Designing a minibinder against bacterial D-aminoacyl-tRNA deacylase

A phenylalanine in one of the target's loops is the landmark of this site, which also takes in a stretch of β-strand. The target is bacterial D-aminoacyl-tRNA deacylase, an enzyme that removes D-amino acids from mischarged tRNAs. All structures and binding changes here are computed, with none measured in the lab.

Target sequence: MRAVAQRVGQASVTVDGREVGRIGAGLVVLLGVGQADEPPQALWLADKIAGLRVFADEAGKLNLSVGEIGGQVLVVSQFTLWGDCAKGRRPSFGRAAEPGKALALYELFVARLRELGLGVATGQFGAMMDVSLVNQGPVTLLLDSEKTF

Starting binder, 68 residues: SERIRMIVKIRIDPKKGYSITVEENDKGDAKAIVIAPKDGGLIIEAIAGDDLEKTFEEAIKIAEEILS

The two are predicted to dock like this:
Amino acid sequence: MRAVAQRVGQASVTVDGREVGRIGAGLVVLLGVGQADEPPQALWLADKIAGLRVFADEAGKLNLSVGEIGGQVLVVSQFTLWGDCAKGRRPSFGRAAEPGKALALYELFVARLRELGLGVATGQFGAMMDVSLVNQGPVTLLLDSEKTF
Amino acid sequence: SERIRMIVKIRIDPKKGYSITVEENDKGDAKAIVIAPKDGGLIIEAIAGDDLEKTFEEAIKIAEEILS
């Protein structure tokens, strides 16, 4: 399971001109579910993201998690995280999970973050989404439960 | 080391299979990446501009051309 986490001062998701999700300070998580993913990968990745120390303490050191600053998480499904530029051929999404599996594990990931006490907003799975955010830092982290990168 | 704010817009269309990311720095430089399917593979295009909204609209036109 792959994620791109971005540290934000604010973010929102719009579907058909309507805002369906919004956060203030926190993390935007773009989540891509792979074919080989199962519940343990979703739980591991949610726990990892919840524990990321990417927020500054009073001394200006990145020692605080999103929960410790009272921040929120915006979770958005992003199938292109499984874009594969395999050696010698064109990129493809051949390792991305089918929509039904992707939805189930995406929902488990979100539920785990909420179980950990985080405020979570979401996009609309399967819809065309426009995400707007302000990355502060910038801070962008790439996470992979398979540790490919 | 200075802190930088990046304005980011992302379009994700799972039904058409394309995605666009545009980023704008504090100087107003915009960069976009288009990922779209064509002929059983993916096309990846990079665009530069000087305005986030204009660069995003140009990226949408490129995605539409790839999909056509």

The binder's first strand pairs with the target through backbone hydrogen bonds, from binder Met6, Val8, Ile10 and Ile12 to target Asn135, Leu133, Val131 and Met129, respectively. Binder Ile35 and Leu42 rest on the loop phenylalanine, target Phe93. Each design modifies the best design so far, initially this starting binder, and every replacement is in the binder.

Design 1. Leu42→Val changes a fourth-strand residue that packs against target Pro91, Ser92 and Phe93 and makes a backbone hydrogen bond with Pro91. Relative to the starting binder, predicted complex formation seems unaffected, so Leu42 stays. Valine keeps those contacts, suggesting that a shorter hydrophobic side chain can cover this loop. Nearby, binder Ser19 switches its hydrogen bond from target Gln78 to Thr80, and binder Ile35 also meets Thr80.

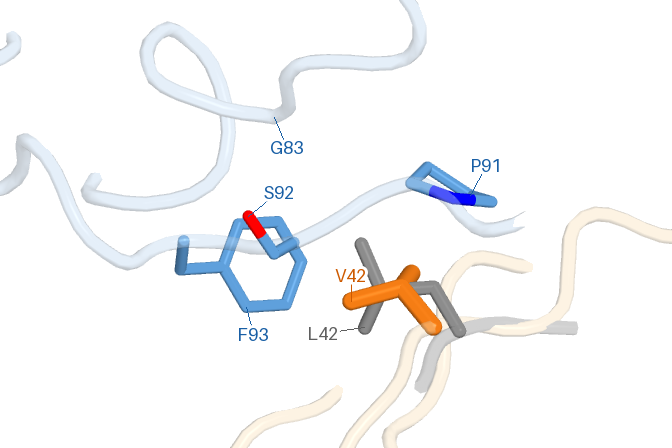
Leu42→Val beside target Pro91, Ser92 and Phe93, with the old side chain gray, the new one orange and target residues blue. Here and below, any dashes link polar atoms that lie close in one sampled model; only those that persist from model to model count as bonds in the text.

Design 2. Ile4→Ser alters the loop before the first strand, where isoleucine leans on target Pro138 and hydrogen-bonds through its backbone to target Gly137. The replacement is predicted to strengthen binding and is carried forward. Serine keeps the hydrogen bond but gives up the packing. A small polar residue may suit this loop better, though no new contact explains the gain.

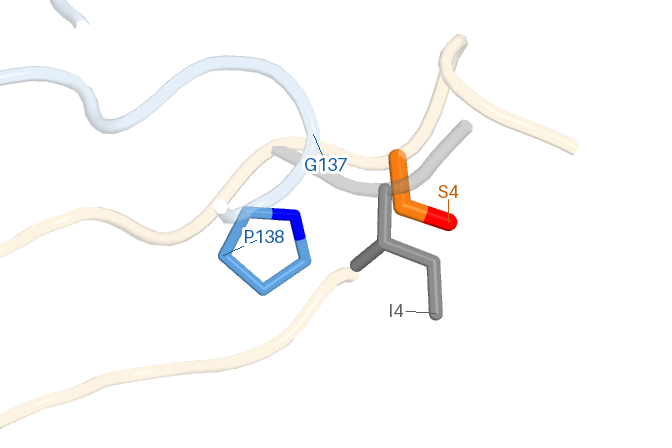
Ile4→Ser next to target Gly137 and Pro138.

Design 3. Gly41→Glu adds a side chain to the fourth strand, where glycine only grazes target Pro91. The predicted binding call is unchanged from the best design so far, and Gly41 stays. Glutamate brushes target Arg90 and Pro91 without forming a salt bridge. Meanwhile, binder Ser19, Ile35 and Leu42 lose their packing with target Thr80, Phe93 and Ser92, respectively, apparently at little net cost.

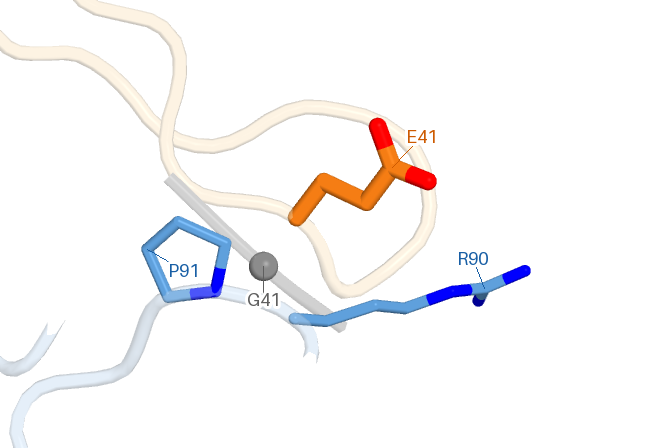
Gly41→Glu near target Arg90 and Pro91.

Design 4. Glu2→Ala and Pro14→Lys come together. Glu2 forms a salt bridge with target Arg7, while Pro14, in the loop after the first strand, nestles against target Phe79, Gly126 and Ala127. In the prediction, the pair strongly disfavors complex formation, and both are dropped. The binder has no reliable placement, so new contacts cannot be read. Losing the charge pair, losing the rigid proline ring, or both could be responsible.

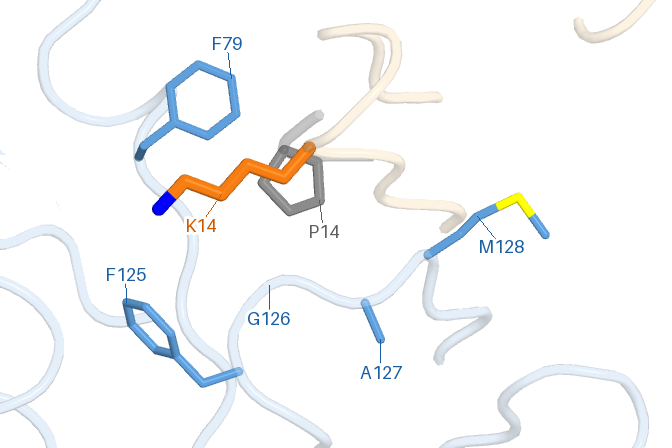
Pro14→Lys with target Phe79, Gly126 and Ala127.

Design 5. Arg11→Gln changes a first-strand residue that lies against target Met128 and forms a salt bridge with target Asp130. This is predicted to weaken binding greatly, so arginine stays. The model cannot settle on a bound arrangement. Glutamine is shorter and uncharged, so the likely cause is loss of the salt bridge, perhaps along with the packing on Met128.

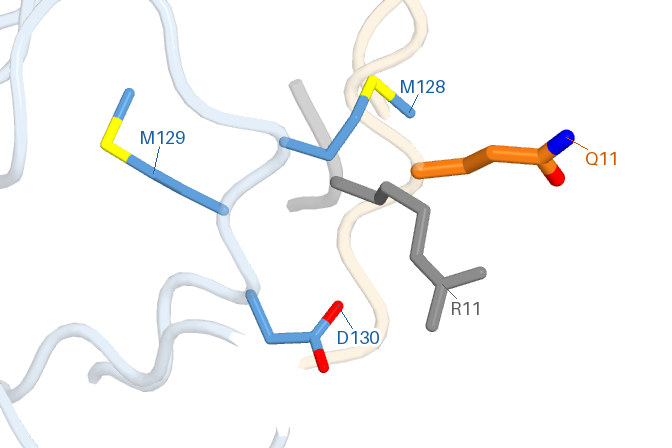
Arg11→Gln opposite target Met128, Met129 and Asp130.

Design 6. Ile7→Met replaces a first-strand residue that has only glancing contact with target Leu133. Computed binding comes out about level with the best design so far, and the replacement is not kept. Methionine skims Leu133 just as lightly, so its extra reach seems to find nothing useful.

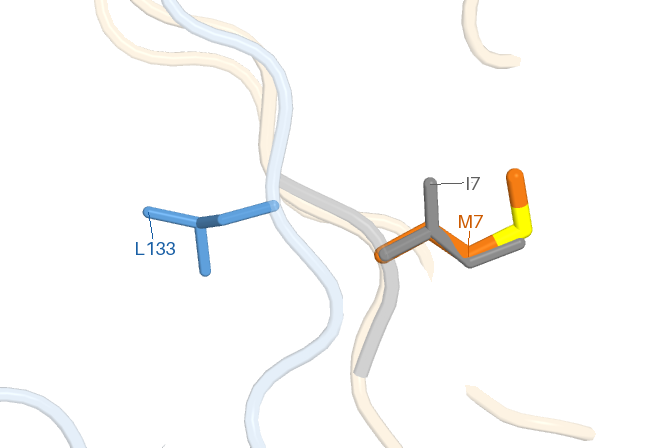
Ile7→Met beside target Leu133.

Design 7. Lys31→Val is on the third strand, where lysine has no lasting contact with the target. Relative to the best design so far, the modelled replacement seems to disfavor complex formation, and it is discarded. Valine does not engage the target either, so contacts do not explain the decline. An effect on the binder's own fold is possible.

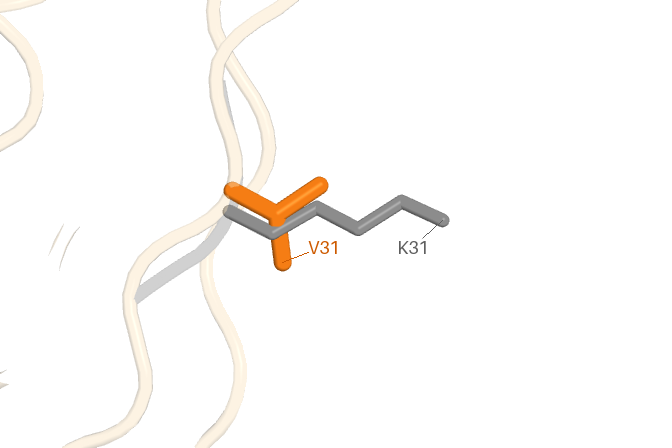
Lys31→Val, with no target residue close enough to draw.

Design 8. Ser4→Asn is combined with Leu42→Met. Ser4 holds the backbone hydrogen bond to target Gly137, and Leu42 covers target Pro91, Ser92 and Phe93. Together they are predicted to leave binding essentially unchanged, so neither is kept. Asparagine preserves the Gly137 bond. Methionine retains Phe93 and Pro91, including the backbone bond, and trades Ser92 for target Gly83. Both positions seem tolerant, although opposing effects could be cancelling.

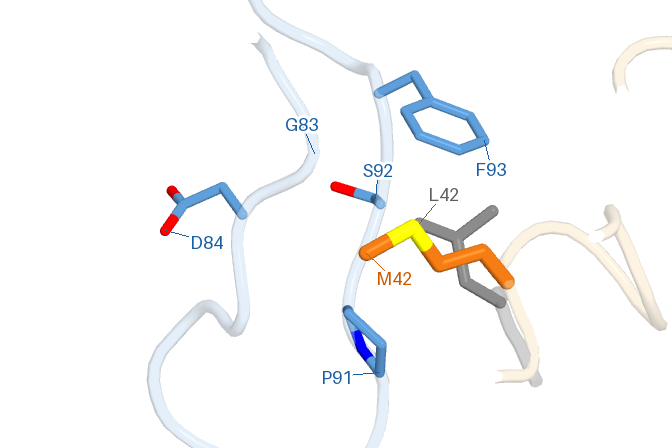
Leu42→Met among target Gly83, Pro91, Ser92 and Phe93.

Design 9. Ile7→Leu is combined with Leu42→Met. Ile7 sits at the fringe of target Leu133, and Leu42 lies along the target loop from Pro91 to Phe93. The predicted binding call is an improvement, making this the best design so far, with both replacements added to Ser4.

Leu7 now packs against target Val134, perhaps because branching farther from the backbone fits better there. Met42 touches target Gly83 and Phe93 but lets go of Pro91 and Ser92, and binder Ser19 loses its packing with target Thr80. Since Met42 brought no net gain in design 8, Leu7 is a tempting explanation, but neither replacement is tested alone.

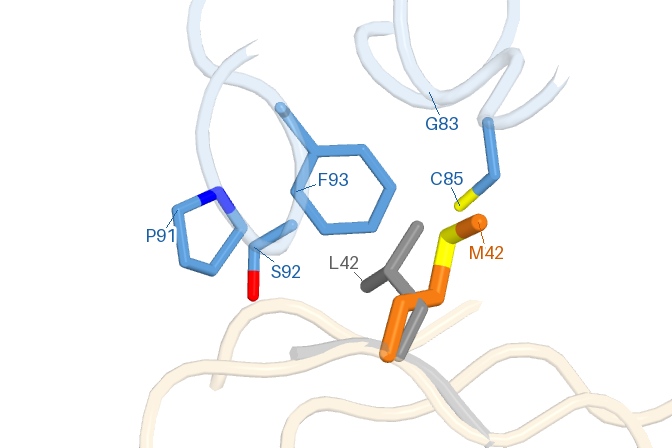
Leu42→Met with target Gly83, Cys85 and Phe93.

Design 10. Lys15→Pro comes with Met42→Leu. Lys15, in the loop after the first strand, just reaches target Gly126, while Met42 rests on target Gly83 and Phe93. Against the best design so far, the pair is predicted to strongly disfavor complex formation and is dropped. No dependable complex emerges. Leucine served at position 42 earlier, so suspicion falls on a proline directly after Pro14, which could distort the loop, but the effects are not separated.

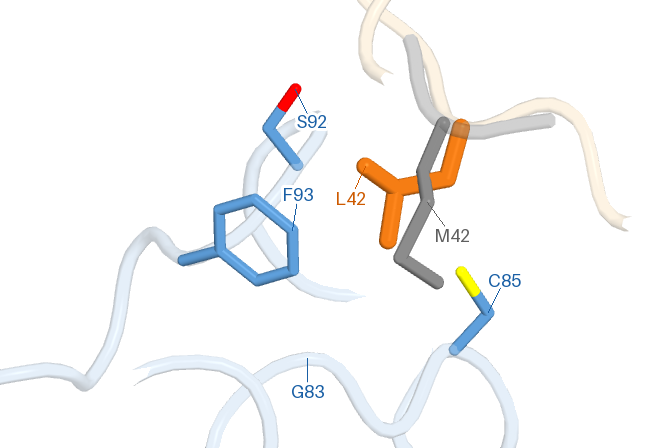
Met42→Leu overlaid on the earlier design's pose, near target Gly83, Ser92 and Phe93.

Design 11. Lys61→Glu reverses a charge on the binder's helix, at a position with no persistent target contact. It leaves predicted binding much as it was, and lysine stays. Glutamate also stays clear of the target, which probably explains why the charge matters so little.

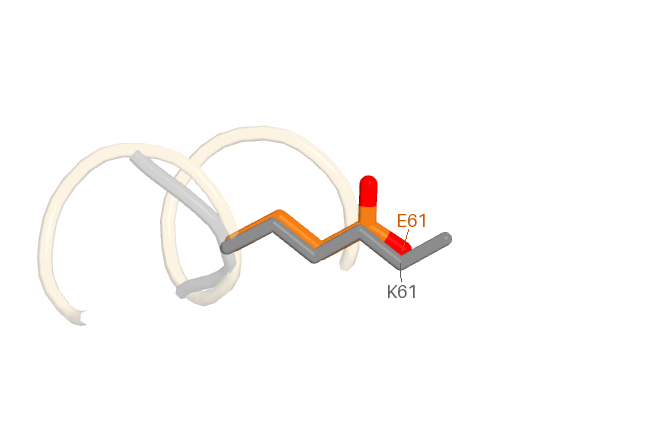
Lys61→Glu, with no target residue within drawing range.

Design 12. Glu2→Asn removes the N-terminal charge that pairs with target Arg7. The computed call is about the same binding as the best design so far, which keeps Glu2. Asparagine makes only faint contact with target Arg7, Leu62 and Gly137. The salt bridge therefore looks dispensable, pointing toward Pro14→Lys as the trouble in design 4, although alanine need not behave like asparagine.

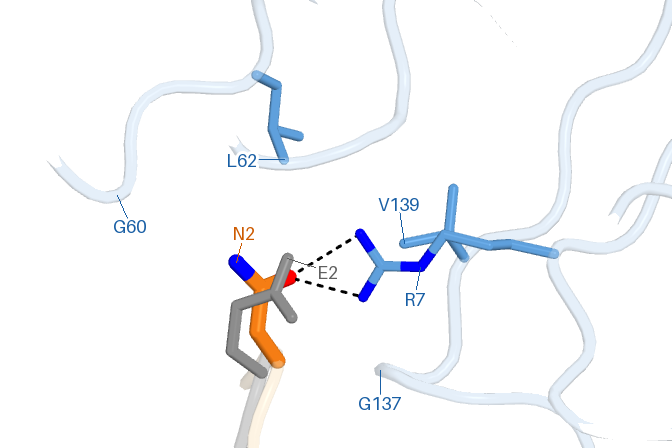
Glu2→Asn near target Arg7, Leu62 and Gly137.

Design 13. Pro14→Tyr is paired with Gly17→Met. Pro14 fits against target Phe79, Gly126 and Ala127, while Gly17, on the second strand, lightly touches target Phe79 and Phe93. The modelled pair strongly disfavors complex formation, and neither is kept. Tyrosine retains Phe79 and Gly126 but loses Ala127, methionine presses on Phe79, and binder Glu2 loses its salt bridge with target Arg7. The added bulk may crowd Phe79, or the turn may need proline and glycine for its shape. Either replacement could be responsible.

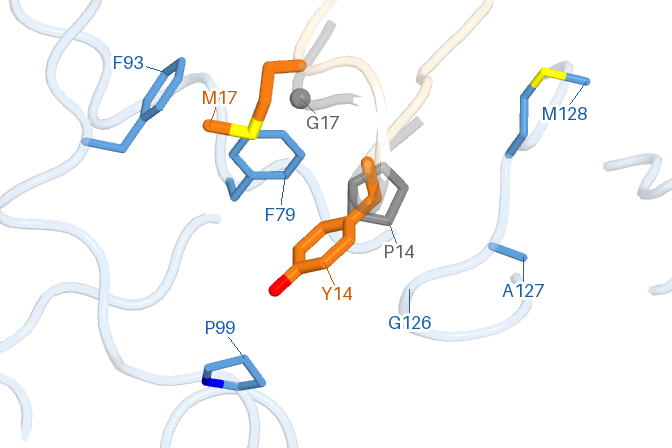
Pro14→Tyr and Gly17→Met around target Phe79, Phe93, Gly126 and Ala127.

Design 14. Pro37→Ile changes a third-strand residue that makes no regular contact with the target. Binding is predicted to stay about the same, so proline remains. Isoleucine does pack against target Phe79 and Phe93, while the bridge from binder Glu2 to target Arg7 disappears. An aliphatic side chain suits these aromatic rings, but extra contact need not bring a net gain.

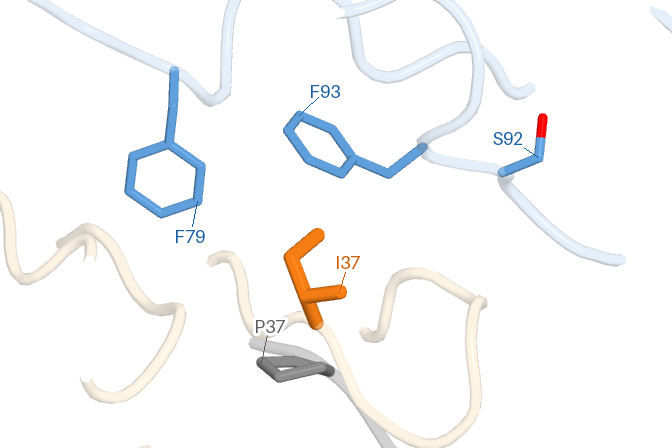
Pro37→Ile facing target Phe79 and Phe93.

Design 15. Gly41→Glu returns, now alongside Ser4, Leu7 and Met42, with the glycine still at the edge of target Pro91. The predicted binding call is unchanged relative to the best design so far, and glycine stays. This time glutamate packs against target Arg90 and forms a salt bridge with it. If that pair is exposed to water, it may be worth little more than the hydration it displaces.

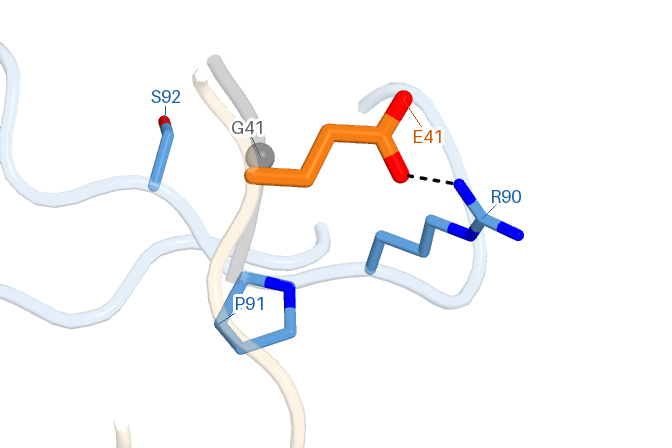
Gly41→Glu beside target Arg90, Pro91 and Ser92.

Design 16. Arg11→Gln is also revisited, with arginine now packed against target Met128 and Asp130 and still salt-bridged to Asp130. Relative to the best design so far, it is predicted to sharply disfavor complex formation and is discarded. Again the binder finds no trustworthy position. The same result in both backgrounds supports a need for arginine's charge, its length, or both.

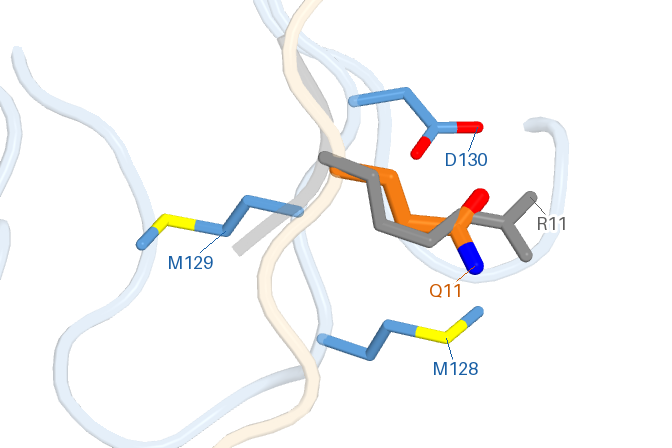
Arg11→Gln superimposed on the earlier design's pose, opposite target Met128 and Asp130.

Design 17. Ile10→Ala shortens a first-strand residue that packs against target Leu30 and shares a backbone hydrogen bond with target Val131. The replacement is predicted to weaken binding severely, so isoleucine stays. No convincing bound structure results. Alanine could still make the backbone bond, so the likely losses are hydrophobic packing and isoleucine's preference for a strand conformation.

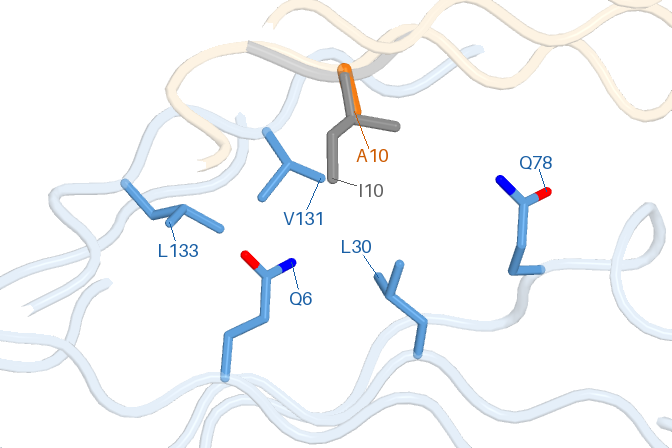
Ile10→Ala placed on the earlier design's pose, near target Leu30, Val131 and Leu133.

The best design overall is design 9, carrying Ile4→Ser, Ile7→Leu and Leu42→Met. Its interface is modelled with confidence, and it is predicted to bind better than the starting binder.

Final sequence: SERSRMLVKIRIDPKKGYSITVEENDKGDAKAIVIAPKDGGMIIEAIAGDDLEKTFEEAIKIAEEILS

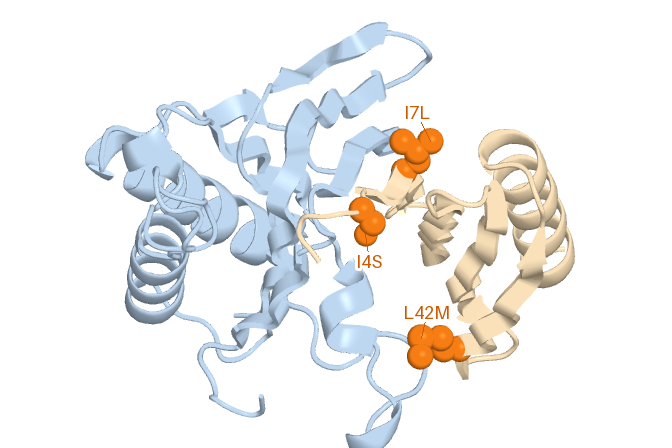
The final complex, with the target pale blue, the binder pale orange and the side chains that differ from the start as orange spheres.

For this target, the predictions favor a binder strand paired along target Met129 to Asn135. The clearest side-chain needs are at binder position 10, a sizeable hydrophobic residue such as isoleucine against target Leu30, and position 11, a long, positive arginine against target Met128 and Asp130. Binder Val8 and Ile12 add packing on target Leu133 and Phe79, respectively, though neither is varied.

Around that strand, the predictions favor serine over isoleucine at binder position 4, and Leu7 against target Val134 together with Met42 against target Phe93. Position 42 also accepts leucine or valine. Salt bridges to target Arg7 and Arg90 appear optional, as does extra packing from binder position 37.

The predictions argue against shrinking binder Ile10, putting glutamine in place of Arg11, or putting valine in place of Lys31. The binder's turn from Pro14 to Gly17, beside target Phe79, also looks best left alone: every design that alters it fares far worse, although each carries more than one replacement.